The target is Immunity protein 53 from Bacteroidota.

Target sequence: MNWIIRDTKKLYCHTDLNNLLNSWIDISKFEWVLSDLDVINFTKKKLPIDFNKSFSVITSDDFKKIIETDIQIVWGVISTINKSENPKIDKFNSPFVEGNDNVWINDNFQIENAIFEITAWDSSYTIIKFKDSELSKKFKLYFDEAIELDKYKF

Starting minibinder: DKSPEKRERFMRIGWAGNVRRAFRKHGLPDDLPEETVERIVSAKAAIRAARPQFPGGRDAYIAIYRALRQ

This is the structural model for those sequences.
Amino acid sequence: MNWIIRDTKKLYCHTDLNNLLNSWIDISKFEWVLSDLDVINFTKKKLPIDFNKSFSVITSDDFKKIIETDIQIVWGVISTINKSENPKIDKFNSPFVEGNDNVWINDNFQIENAIFEITAWDSSYTIIKFKDSELSKKFKLYFDEAIELDKYKF
Amino acid sequence: DKSPEKRERFMRIGWAGNVRRAFRKHGLPDDLPEETVERIVSAKAAIRAARPQFPGGRDAYIAIYRALRQ
């Protein structure tokens, strides 16, 4: 089951990843793939991300540093893979958000071997897609305001 | 601090940055006065409040701008 969050009192902003993730999972158990990021950084700290790359594979330690930095992700794709795996994506077909209507579709994962995949949409919505129903249930248990993605209509 | 006021402020900051990027992507001058950017952002906020399933996106900023000019 895939979810979308529009409004919640549990998050500082729509992509407050620290509170979005650490409330229900252990982020240290994954590697993270970040793509198509449009980020506002409210600090002087440089993020361990090369924004010139079409995607970046980030260790859990570096991901922790990113999500603890006072930032807002306006657009982007944040995906998880198992440690010691490489992301199954084409370098010419990297994950993206703007102009990609498939982000609103249940059966579309942009990284084939993603465990779950987060889409940040215009500082307005958080979309999260799951292949594992137990992880999906854990997410919904904490974020009970989440709406089923396929029932969200424009 | 997850106050509704602070959360609203952060959303509006993100939307303001998107206004200028949307103008660039549409081949329009992006040197808008801050007052104009704020009017577009405020209109988006009002539409989003009135339409719970308003998608937004960069095309919405252009449509709002054109509507504000009449």

All structures and outcomes here are computed, so each verdict reflects a prediction of the interface rather than a laboratory measurement.

The first candidate combines N18W and P52E, and it ranks far lower than the starting design, which remains the reference. Binder Asn18, in helix 1, hydrogen bonds to target Trp75 and Asp122, while the loop backbone at Pro52 bonds to target Arg6 and Tyr152. The variant cannot be placed reliably on the target. Tryptophan may be too bulky, or the loop may need proline's rigidity, but the two effects cannot be separated.

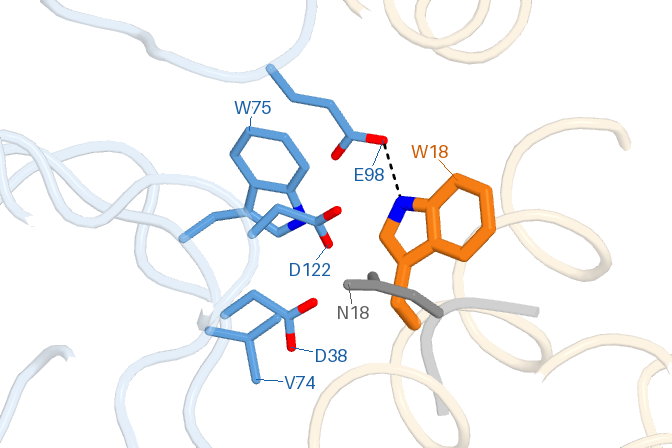
N18W, with the old side chain in gray, the new one in orange, and target Asp38, Val74, Trp75, Glu98 and Asp122 in blue. These views use one predicted model apiece and draw its polar contacts as dashes; only those that persist from model to model count as bonds in the text.

With W15R and P55W, predicted affinity is lower. In the reference, binder Trp15 lies against target Asp122 and hydrogen bonds to its backbone and to Ser124. Binder Pro55 rests on target Phe154 and makes a backbone hydrogen bond to Trp121. The variant has no dependable modelled position, so its contacts are unknown, and either substitution could be responsible.

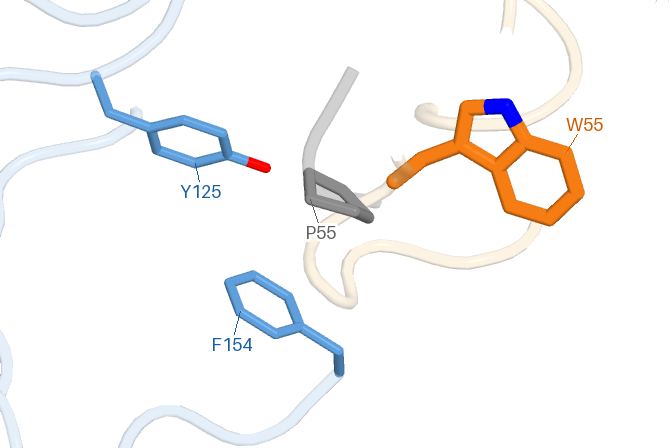
P55W near target Tyr125 and Phe154, with the variant laid onto the earlier design's pose.

The candidate carrying N18S and R48F is expected to be a much stronger binder. Binder Ser18 keeps the hydrogen bonds to target Trp75 and Asp122 with a smaller side chain. In helix 2, binder Arg48 forms a salt bridge with target Asp7 but sits close to the positive target Arg6. Phe48 gives up that bridge and the side-chain hydrogen bonds, and lies against target Arg6, Ser124 and Tyr125. Replacing charge repulsion with aromatic packing plausibly helps, though Ser18 may also contribute. Both substitutions enter the new reference.

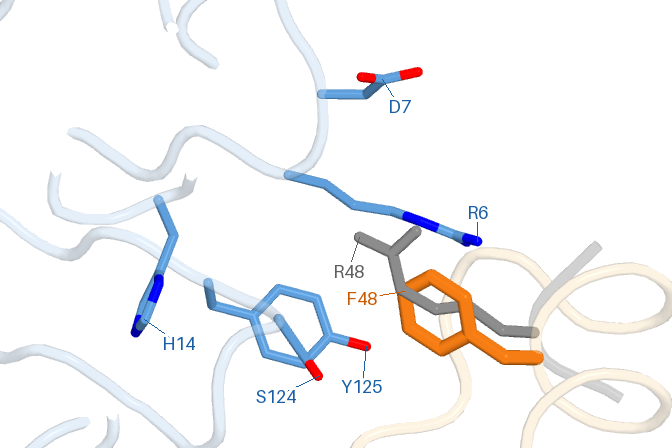
R48F among target Arg6, Asp7, His14, Ser124 and Tyr125.

W15L, made alone, ranks far lower. The binder's Trp15 offers a broad ring and a hydrogen bond donor where it meets target Asp122 and Ser124. Leucine's side chain offers neither, and the prediction no longer settles on a clear binding arrangement. Hydrophobic character alone appears insufficient here.

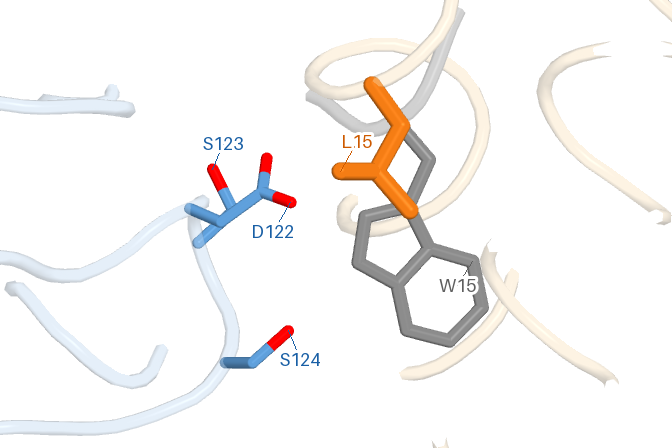
W15L beside target Asp122, Ser123 and Ser124.

G57M gives a poorer predicted binder. Binder Gly57 only grazes target Trp121, and methionine finds no lasting contact. Nearby, binder Pro52 and Gln53 lose contacts with target Tyr152, and binder Pro55 comes off target Phe154. This suggests that glycine permits a loop shape that serves its neighbours.

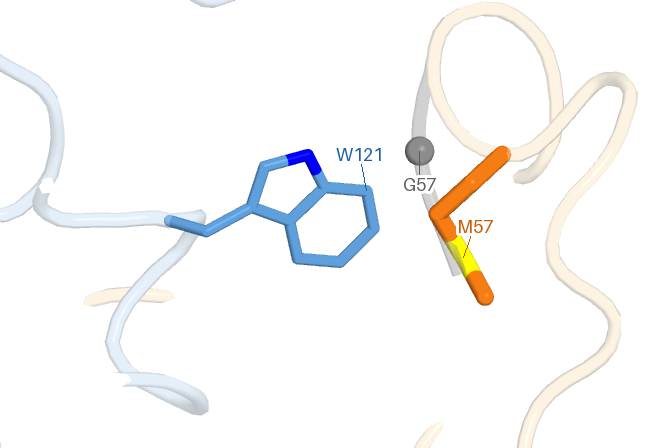
G57M near target Trp121.

Together, Q53W and P55M leave predicted affinity about the same. Binder Gln53 lies along target Tyr152, Lys153 and Phe154, whereas Trp53 meets target Ile147 and Tyr152. Binder Met55 loses proline's contact with target Phe154 and only brushes Trp121 and Tyr125. Gains and losses may cancel, and neither substitution is kept.

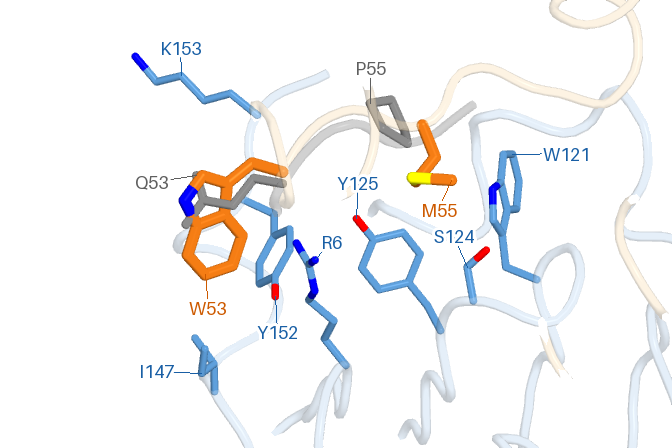
Q53W and P55M with target residues including Trp121, Tyr125, Ile147, Tyr152 and Lys153.

The I13R candidate is expected to be a weaker binder. Binder Ile13 sits against target Phe42, and arginine keeps that contact while also reaching target Ile40. Both partners are hydrophobic, so the cost of placing a charge beside them probably outweighs the added contact. The hydrogen bond from binder Lys2 to the backbone of target Lys10 also disappears.

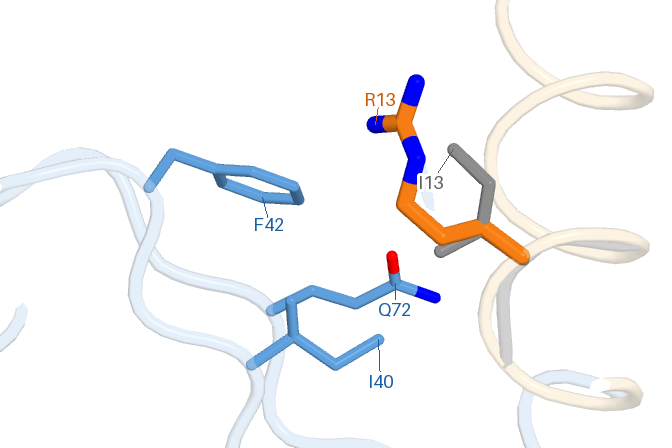
I13R beside target Ile40, Phe42 and Gln72.

K2P ranks level with the reference and is not adopted. Proline retains contact with target Leu11 and Tyr12 but loses lysine's packing and hydrogen bond at target Lys10, while binder Gln53 leaves target Phe154. These interactions seem to matter little.

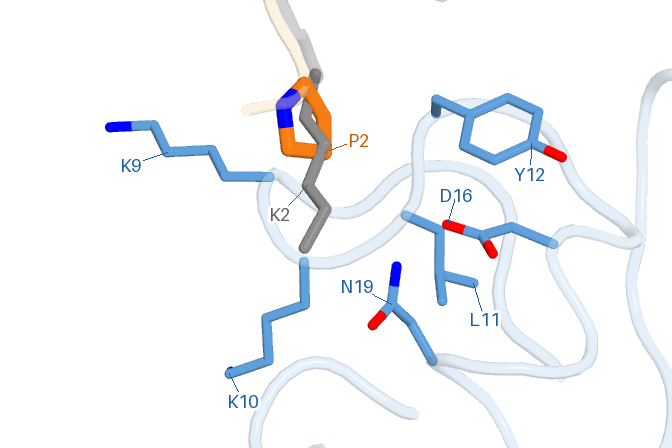
K2P near target Lys9, Lys10, Leu11 and Tyr12.

Predicted affinity is lower with Q53E. Where binder Gln53 rests along target Tyr152, Lys153 and Phe154, glutamate makes only glancing contact. Elsewhere, binder Phe54 gains contact with target Phe154, and binder Lys2 loses its hydrogen bond. Since glutamine and glutamate are similar in size, the likely difficulty is a charge that prefers water to this largely aromatic surface.

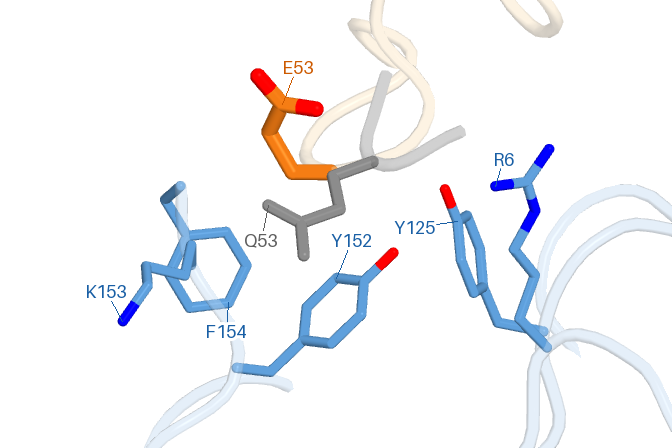
Q53E with target Arg6, Tyr125, Tyr152, Lys153 and Phe154.

Pairing D1L with K2D makes no appreciable difference to the ranking. Binder Asp1 only skims target Tyr12, while Leu1 settles against target Lys10 and Asn19. Binder Asp2 loses lysine's hold on target Lys10, Leu11 and Tyr12. Contact thus moves from one terminal residue to the other, and the reference stands.

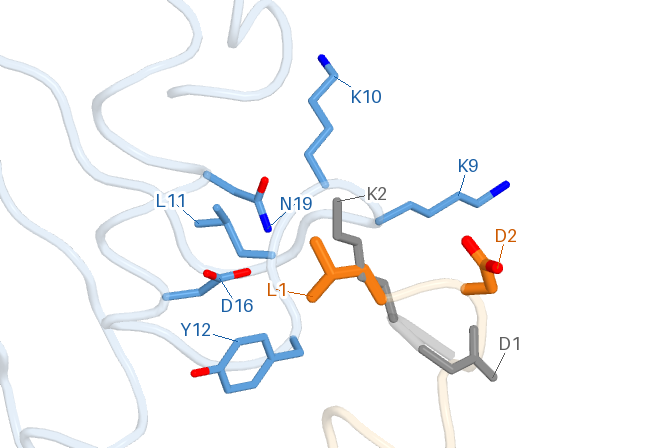
D1L and K2D near target Lys9, Lys10, Leu11, Tyr12, Asp16 and Asn19.

K6R yields a comparable predicted binder and is not carried forward. Binder Lys6 has no consistent target partner in the reference, whereas arginine reaches target Tyr12. Its flat charged group can lie against an aromatic ring, but the contact brings no evident benefit here.

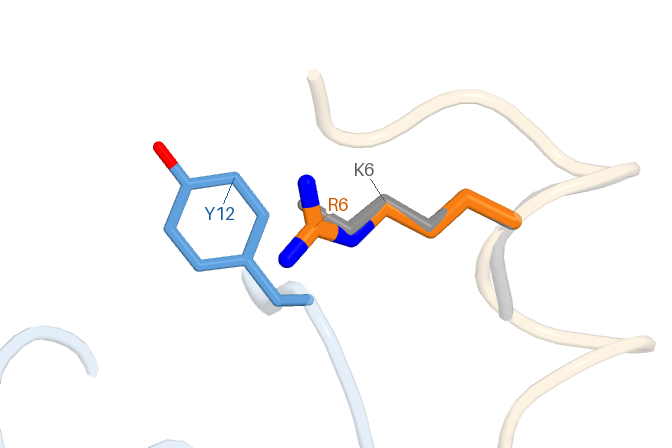
K6R beside target Tyr12.

The candidate with R7H and Y61G is expected to be a much weaker binder. Binder His7 touches target Tyr12, Cys13 and His14, but lacks arginine's salt bridge to target Asp7 and hydrogen bond to the target's Arg6 backbone. In helix 3, binder Gly61 loses both the packing and the hydrogen bond that tyrosine makes with target Asp122, and glycine may also loosen the helix. Either substitution, or both, could explain the drop.

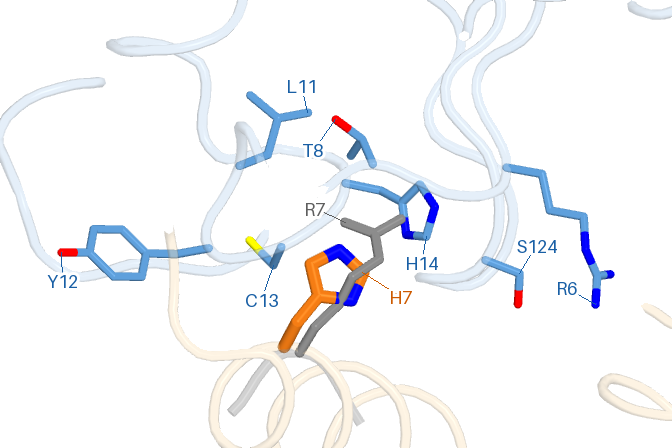
R7H among target residues including Arg6, Tyr12, Cys13 and His14.

F48Q ranks lower. Glutamine hydrogen bonds to target Ser124 but gives up the ring's packing against target Arg6, Ser124 and Tyr125, along with a backbone bond to Arg6. Binder Ser18 is still present, so this comparison supports a contribution from Phe48 itself. A neutral polar side chain apparently cannot replace the aromatic surface.

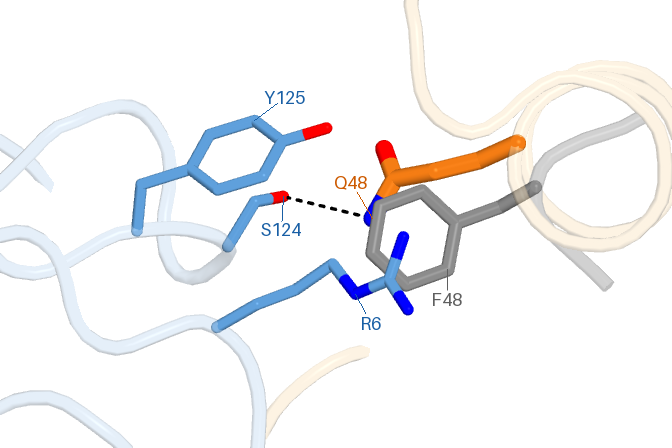
F48Q with target Arg6, Ser124 and Tyr125.

When W15L is combined with P55R, predicted affinity is far lower. The binder shifts on the target, and its Leu15 only brushes target Gln72 and Ser123, without tryptophan's bonds to Asp122 and Ser124. Binder position 55 moves from target Phe154 to Trp104 and Trp121, and binder Phe10 loses its hold on target Gln72. Given its effect alone, W15L could account for the result, and the new arginine contacts do not rescue it.

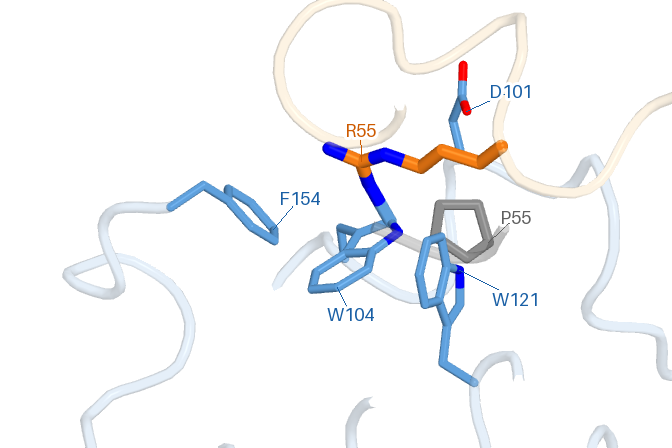
P55R near target Asp101, Trp104, Trp121 and Phe154, with the old binder laid onto the new pose.

K2A with G17H produces a better predicted binder, which becomes the reference. Binder Gly17 has no stable contact, whereas His17 hydrogen bonds to target Asp38 and fits against Asp38, Ile40 and Val74 on the target's strands. Binder Ala2 stays against target Tyr12 and trades contacts with Lys10 and Leu11 for a backbone-to-backbone hydrogen bond with target Lys9, which also gains a salt bridge to binder Asp1. Filling the space at position 17 is an appealing explanation, but neither substitution is tested alone.

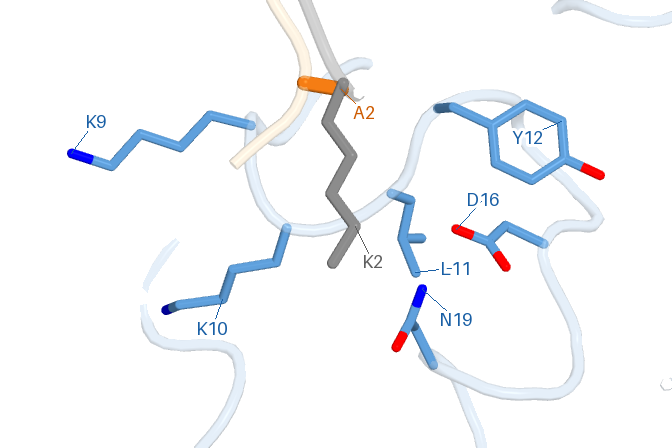
K2A near target Lys9, Lys10, Leu11 and Tyr12.

The candidate with F10R and F54Y ranks about even with this reference and is set aside. Binder Arg10 preserves phenylalanine's packing against target Tyr12, Cys13 and Phe42 and its backbone bond to Gln72, while exchanging packing at Gln72 for a salt bridge with target Asp70. Its long side chain may stand in for the ring. Binder Phe54 only grazes target Phe154, whereas Tyr54 makes a backbone hydrogen bond to target Tyr125.

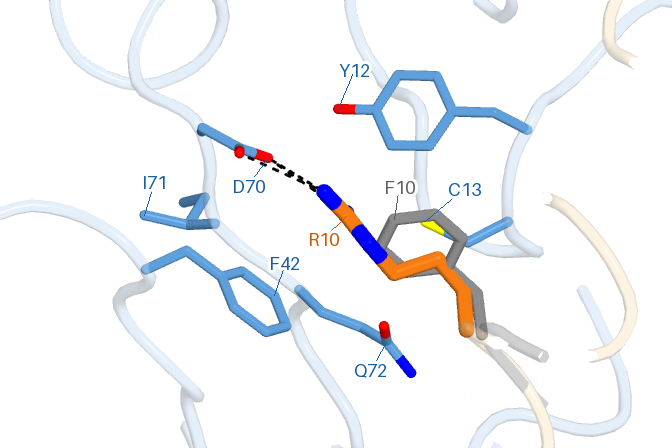
F10R among target Tyr12, Cys13, Phe42, Asp70, Ile71 and Gln72.

With M11R, predicted affinity is essentially unchanged, so methionine stays. Binder Met11 makes a backbone hydrogen bond to target Ser123, while Arg11 instead forms a salt bridge with target Asp7. The attraction may only just repay the cost of drawing the charges out of water.

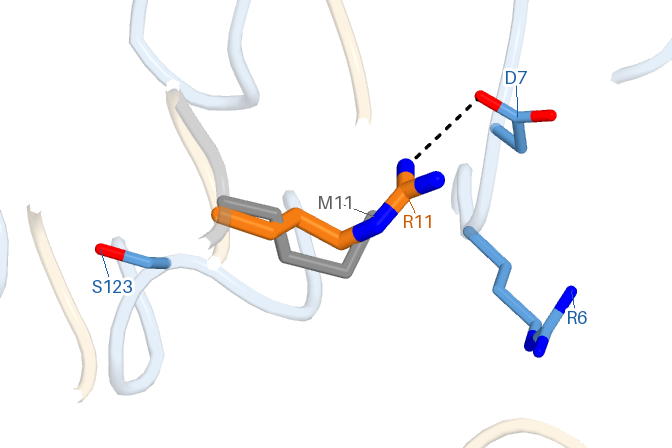
M11R beside target Arg6, Asp7 and Ser123.

R58S ranks higher and is kept. In helix 3, binder Arg58 lies against target Glu98 and forms a salt bridge with it. Serine retains the backbone hydrogen bond to Glu98 and adds one through its hydroxyl. Binder Lys25 also comes against that glutamate, while binder Phe10 loses packing at target Gln72. A short side chain may be easier to hold in place and leave room for Lys25, though the contacts alone do not settle the reason.

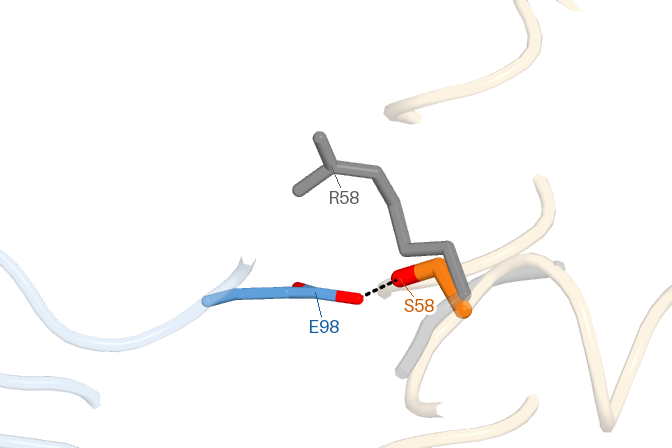
R58S beside target Glu98.

The best design overall carries K2A, G17H, N18S, R48F and R58S. It ranks far higher than the start, and its interface is predicted with confidence.

Final sequence: DASPEKRERFMRIGWAHSVRRAFRKHGLPDDLPEETVERIVSAKAAIFAARPQFPGGSDAYIAIYRALRQ

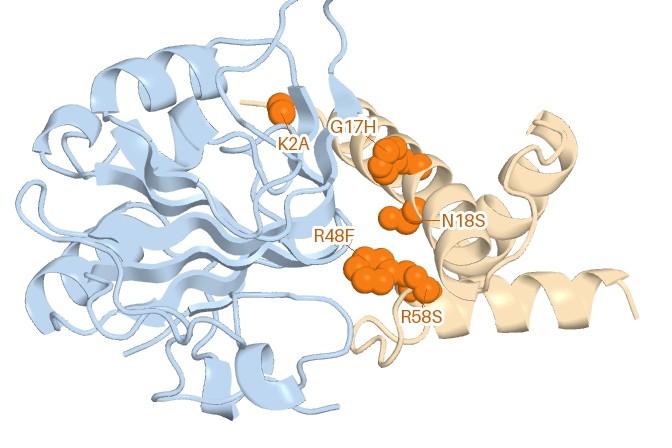
The final complex, with the target in pale blue, the binder in pale orange and the side chains that differ from the start as orange spheres.

The predictions favor a binder that surrounds the target's Asp122 to Tyr125 segment with aromatic rings and hydrogen bond donors. The clearest evidence is for binder Trp15, which leucine cannot replace, and Phe48, which outranks glutamine. Binder Ser18 and Tyr61 hydrogen bond to target Asp122 and binder Lys44 forms a salt bridge with it, although their individual contributions are not isolated.

Around this centre, the favored design places hydrophobic Ile13 against target Phe42, His17 against target Asp38, Ile40 and Val74, and small, polar Ser58 at target Glu98. It retains salt bridges from binder Arg7 to target Asp7 and from binder Arg21 to target Asp38 and Glu98. The binder loop fares best with an uncharged residue at 53 and glycine at 57, while binder positions 1, 2, 6, 10, 11 and 54 appear more tolerant.

The predictions argue against charge at binder position 13, an acidic residue at 53 and a polar replacement for Phe48. On the weaker evidence of paired substitutions, they also discourage a large ring at 18 and the loss of binder Arg7, Pro52 or Tyr61. An added salt bridge does not by itself promise higher predicted affinity, and a close match in shape and polarity appears to count for more.